# Shaping a minibinder for SycN

The target is SycN, a type III secretion chaperone from Bordetella.

Target sequence: MNTADRALHQFGQDIGIEGLAFGPSGSASLALSNGRRLGVECVAGAALVHLAQRVERDAASVLLAAWKRAHGQRGSAASIQTSLWSEGSEDWIVAQTRLPERSLDAAALRLAVLGLTNWLDRLEA

Starting minibinder: MKKFRVRVEIALFRDGKEIKRRIFEKEADSEEEIEEFIDNVILEKVEEMKKEGFTKLAPRVYQLNDDGEYEEYPYFAR

Every structure and change in binding here comes from computation rather than measurement.

## The binder's third strand and its neighbors

The first design is V61I+Y75K. Binder V61 rests against target W67, and binder Y75 against target H71 and G72. Predicted affinity stays about level, so the starting design is kept. I61 still meets the tryptophan, while K75 only grazes target G75. Binder P74 picks up target H71, perhaps compensating.

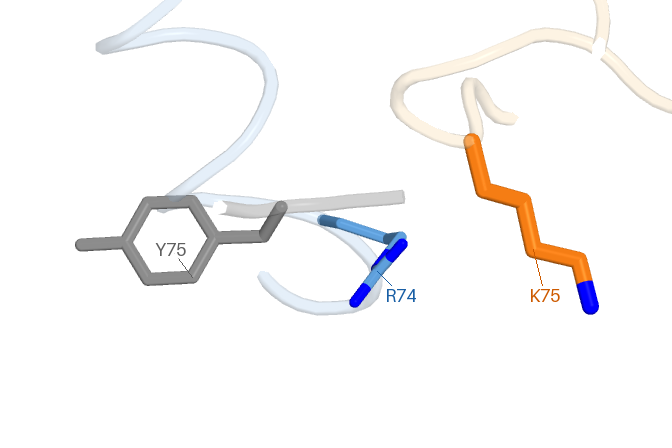
Y75K near target R74, with the old binder overlaid on the new pose (old side chain gray, new orange, target residues blue). Here and below, any dashes link polar atoms that lie close in one sampled model; the text goes by what most predictions agree on, which may be fewer bonds.

In F4I+K56M+R60S, F4 has no steady contact, K56 touches target W85, and R60 hydrogen-bonds to target Q81. The modelled interaction gets weaker. M56 adds target S83, but S60 loses the hydrogen bond; no single swap can be blamed.

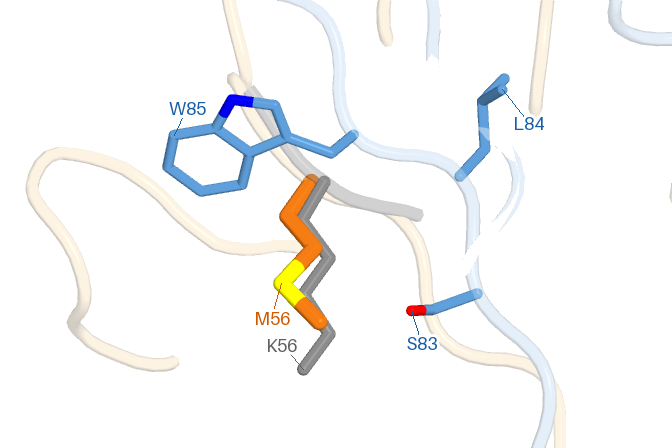
K56M beside target S83, L84 and W85.

Next, I38N+D39Q+K56R alters residues touching target W67, L64 and W85, respectively; D39 also forms a salt bridge with target K68. Predicted affinity decreases. The packing partners remain, but neutral Q39 loses the bridge, and polar N38 probably suits the tryptophan less well.

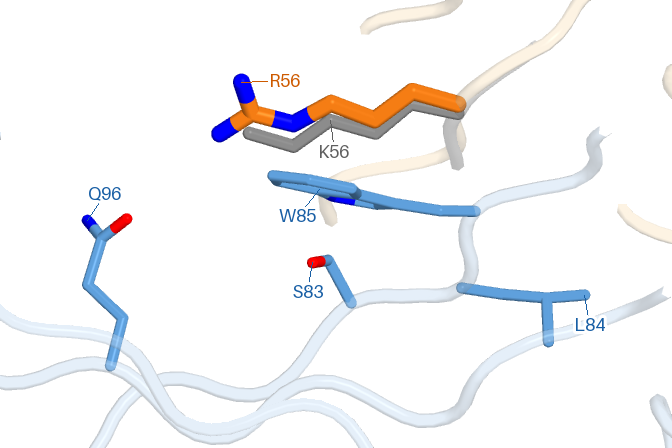
K56R with target S83, L84, W85 and Q96.

E36D+R60S+V61A changes a residue with no steady contact, the arginine bonded to target Q81 and the valine on target W67. It is predicted to strengthen binding and becomes the best design so far. Target W67 keeps binder A61, brushes S60 and gains binder P59. The strand may settle better against the ring, though no swap is isolated.

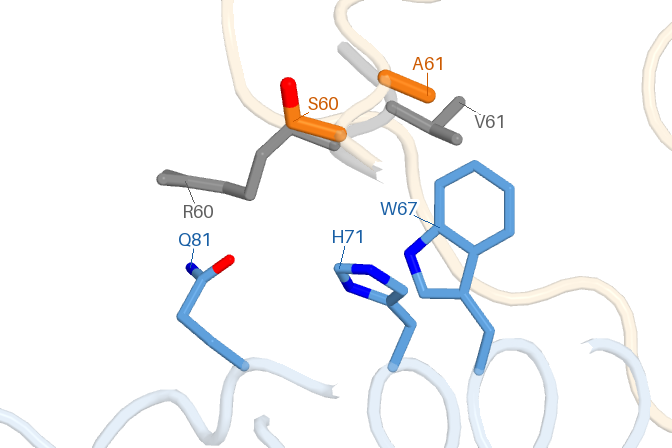
V61A and R60S near target W67, H71 and Q81.

Building on those three swaps, V8I+P59D changes two neighbors of target W67: V8 skims it and P59 lies against it. Predicted affinity decreases sharply. Both new residues touch the ring, and D59 hydrogen-bonds to target W67 and T82, but the pose shifts. Partly burying a charge may cost more than those bonds return.

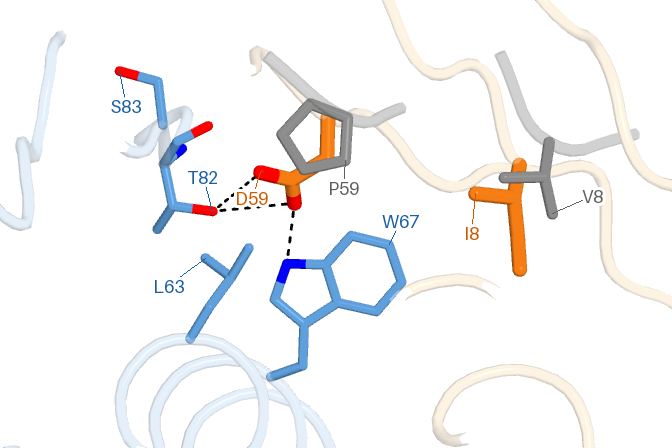
P59D and V8I with target L63, W67, T82 and S83.

## The binder's helix near target L84 and D91

In V46I+K50P+L57S, V46 touches target A60 and L84, K50 pairs with target D91, and L57 shares a backbone hydrogen bond with target L84. This is predicted to weaken binding. The backbone bond survives, but the pose shifts and the salt bridges to target D91 and K68 disappear. Proline may disturb the helix, as it cannot donate a backbone hydrogen bond.

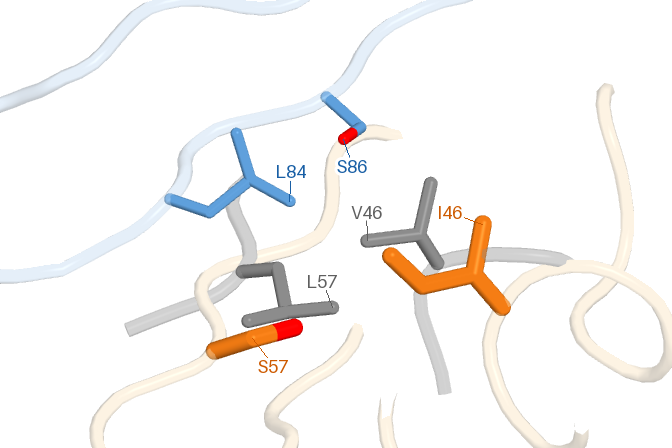
V46I and L57S near target L84 and S86, with the old binder overlaid on the new pose.

V46R+K56R+E72K replaces that same valine, the lysine on target S83 and W85, and a glutamate grazing target R74 and Q81. The modelled interaction gets much weaker. K72 reaches target H71 and A78, while R46 takes over the bridge to target D91 from binder K50. Binder M49 loses target W85 and S86, suggesting that the long R46 crowds this patch.

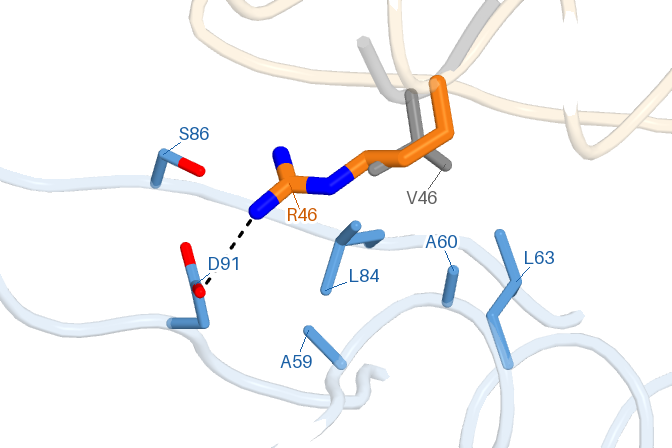
V46R among target A59, A60, L63, L84, S86 and D91.

## Around target W67 and W85

A61T+E72L+Y75K changes the alanine on target W67, the same glutamate, and the tyrosine now against target K68 and G72. Predicted affinity decreases. T61 hydrogen-bonds to the tryptophan, but L72 and K75 have no steady partners. A hydroxyl may suit position 61 poorly, though the other swaps could contribute.

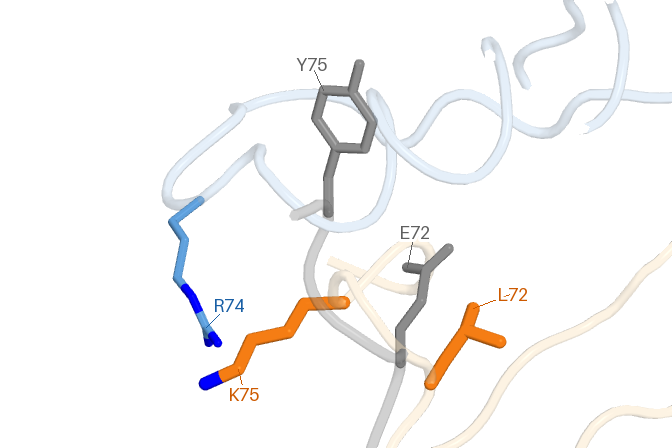
Y75K and E72L near target R74, with the old binder overlaid on the new pose.

In E35I+K56P, E35 has no steady contact, while K56 lies across target S83 and W85. The pair is predicted to diminish binding greatly. No reliable bound arrangement emerges, so contacts cannot be read. Proline plausibly distorts the binder strand that pairs with the target's.

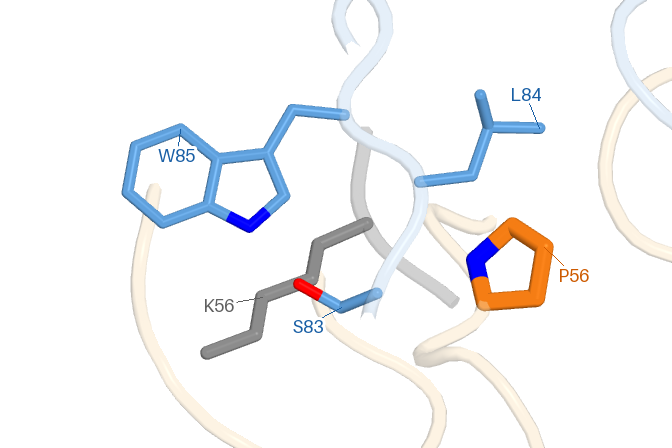
K56P overlaid on the earlier design's pose, beside target S83, L84 and W85.

A61L+E72Q revisits the alanine on target W67 and the glutamate near target R74 and Q81. The modelled interaction is essentially unchanged, and neither swap is kept. L61 holds the tryptophan contact and Q72 meets target H71. Position 61 apparently has room for a larger nonpolar side chain.

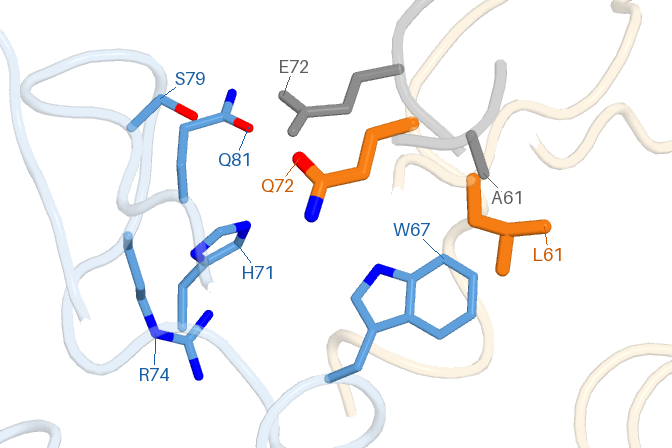
E72Q and A61L with target W67, H71, R74, S79 and Q81.

## The salt bridges and the patch between them

D39K+K50L+Y75S replaces the charged partners of target K68 and D91, plus the tyrosine on target K68 and G72. Predicted affinity decreases steeply. S75 retains target G72, but both bridges vanish. K39 also puts a positive charge near target K68, so attraction probably turns into repulsion.

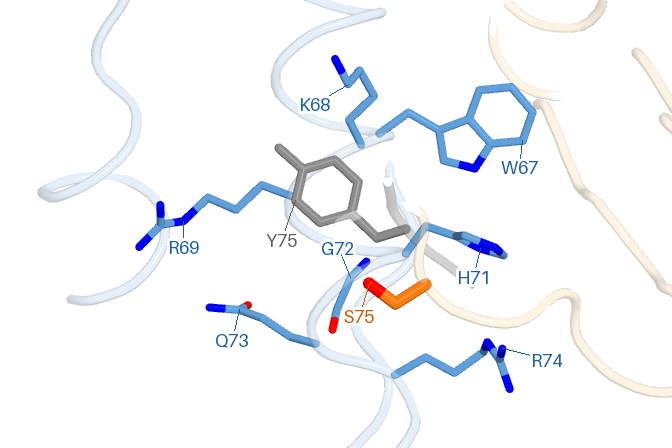
Y75S with target W67, K68, H71, G72 and R74.

V46M+L57I changes the valine on target A60 and L84, and the leucine bonded to target L84's backbone. It is predicted to weaken binding considerably. M46 adds target A59 and L63, and I57 adds packing against target L84, while binder M49 loses target W85. The extra contacts may reflect crowding rather than a better fit.

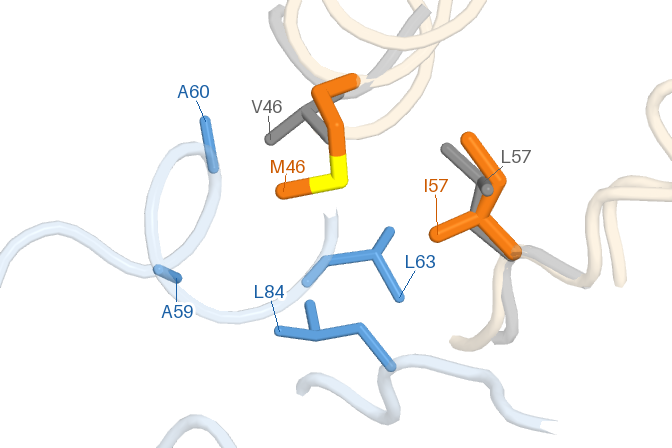
V46M and L57I against target A59, A60, L63 and L84.

With L57M+P59Q, that leucine changes alongside the proline on target W67. The modelled interaction gets far weaker. M57 keeps the backbone bond, and Q59 adds target L63 and hydrogen bonds to target T82. The contacts do not explain the drop, but proline's rigid, nonpolar ring may be hard to replace.

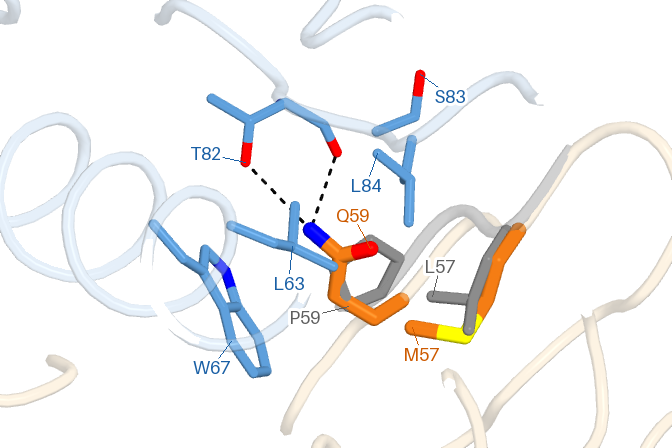
P59Q and L57M near target L63, W67, T82, S83 and L84.

## The binder's tail and nearby strands

In K45Q+Y75K, K45 has no steady partner, and Y75 touches target K68 and G72. Predicted affinity increases, making this the best design so far, and both swaps carry forward. K75 only brushes target G72, while binder L43 gains target A60 and the backbone of binder P59 hydrogen-bonds to target W67. The benefit may be indirect, and neither swap can claim it alone.

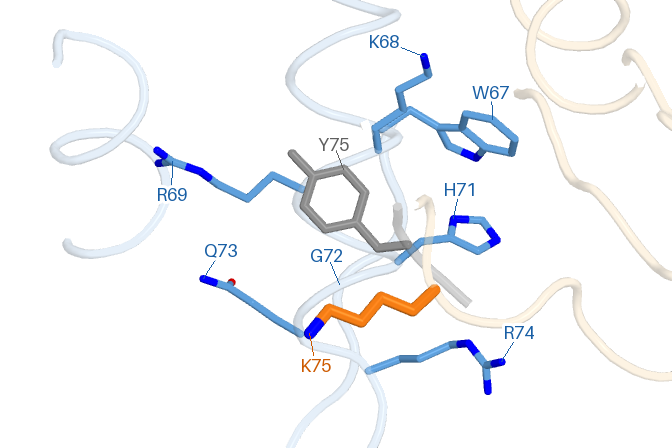
Y75K with target W67, K68, H71, G72 and R74.

Next is F54Y+Y70W+F76P. F54 grazes target S86, Y70 has no steady contact, and F76 nestles against target W67, K68 and H71. This is predicted to diminish binding. Y54 and W70 find no steady partners, and P76 touches target R74 instead. Losing the aromatic ring at 76 is a likely cost.

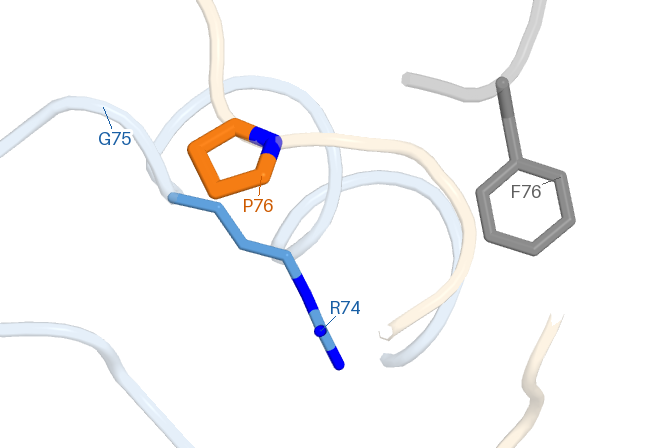
F76P near target R74 and G75, with the old binder overlaid on the new pose.

R5K+S60R+A61V changes a residue without steady contact, the serine skimming target W67 and the alanine resting on it. The modelled interaction gets weaker. R60 returns to target Q81 and V61 stays on the tryptophan, but binder P59 loses its hydrogen bond. The original pair at 60 and 61 may seat the strand less well.

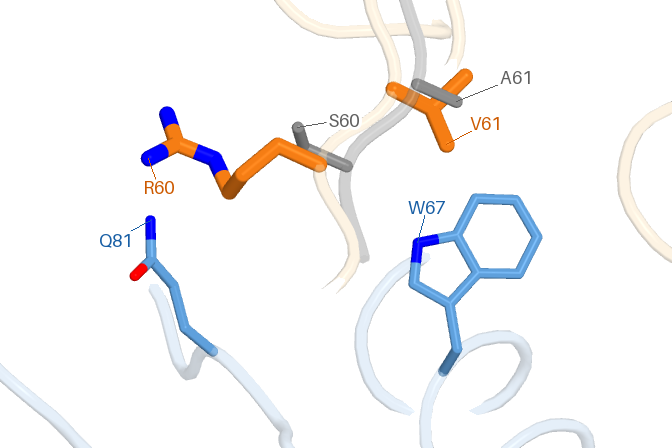
A61V and S60R beside target W67 and Q81.

K56M+F76P replaces the lysine on target S83 and W85 and the phenylalanine on target W67, K68 and H71. Predicted affinity decreases. M56 keeps both partners, whereas P76 has no steady one. This again suggests that the ring matters, although losing the lysine's charge could contribute.

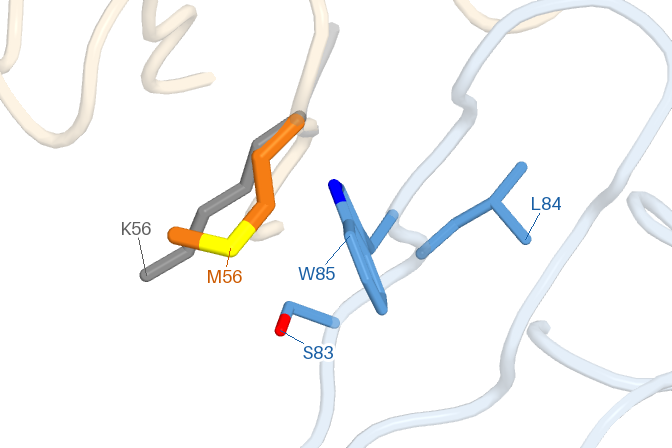
K56M against target S83, L84 and W85.

## The whole interface

The best design overall is E36D+K45Q+R60S+V61A+Y75K. It has a confidently modelled interface and is predicted to bind much more strongly than the start.

Final sequence: MKKFRVRVEIALFRDGKEIKRRIFEKEADSEEEIEDFIDNVILEQVEEMKKEGFTKLAPSAYQLNDDGEYEEYPKFAR

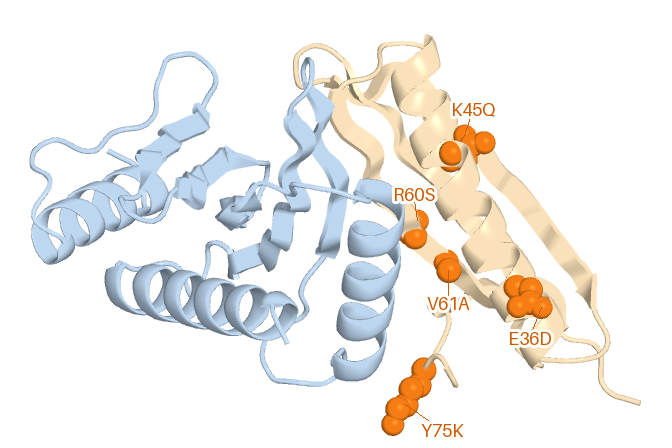
The final complex, with the target pale blue, the binder pale orange and side chains that differ from the start as orange spheres.

The predictions favor a binder helix whose nonpolar I38, I42, L43 and compact V46 cover target A60, L64, W67 and L84. Complementary charges flank it: binder D39 for target K68, and binder K50 for target D91. Binder E72 also pairs with target R74 in the final model.

They also favor a strand in which binder T55 and L57 bond to the backbone of target S86 and L84, with binder K56 across target W85. Around target W67, the preferred binder residues are proline at 59, serine at 60 together with a nonpolar residue at 61, and an aromatic ring at 76.

Because swaps always come in groups, the warnings are tentative. The predictions disfavor breaking the helix's salt bridges, enlarging binder position 46, replacing leucine 57, making 59 polar, or putting proline at 50, 56 or 76. Extra contacts alone do not ensure higher predicted affinity.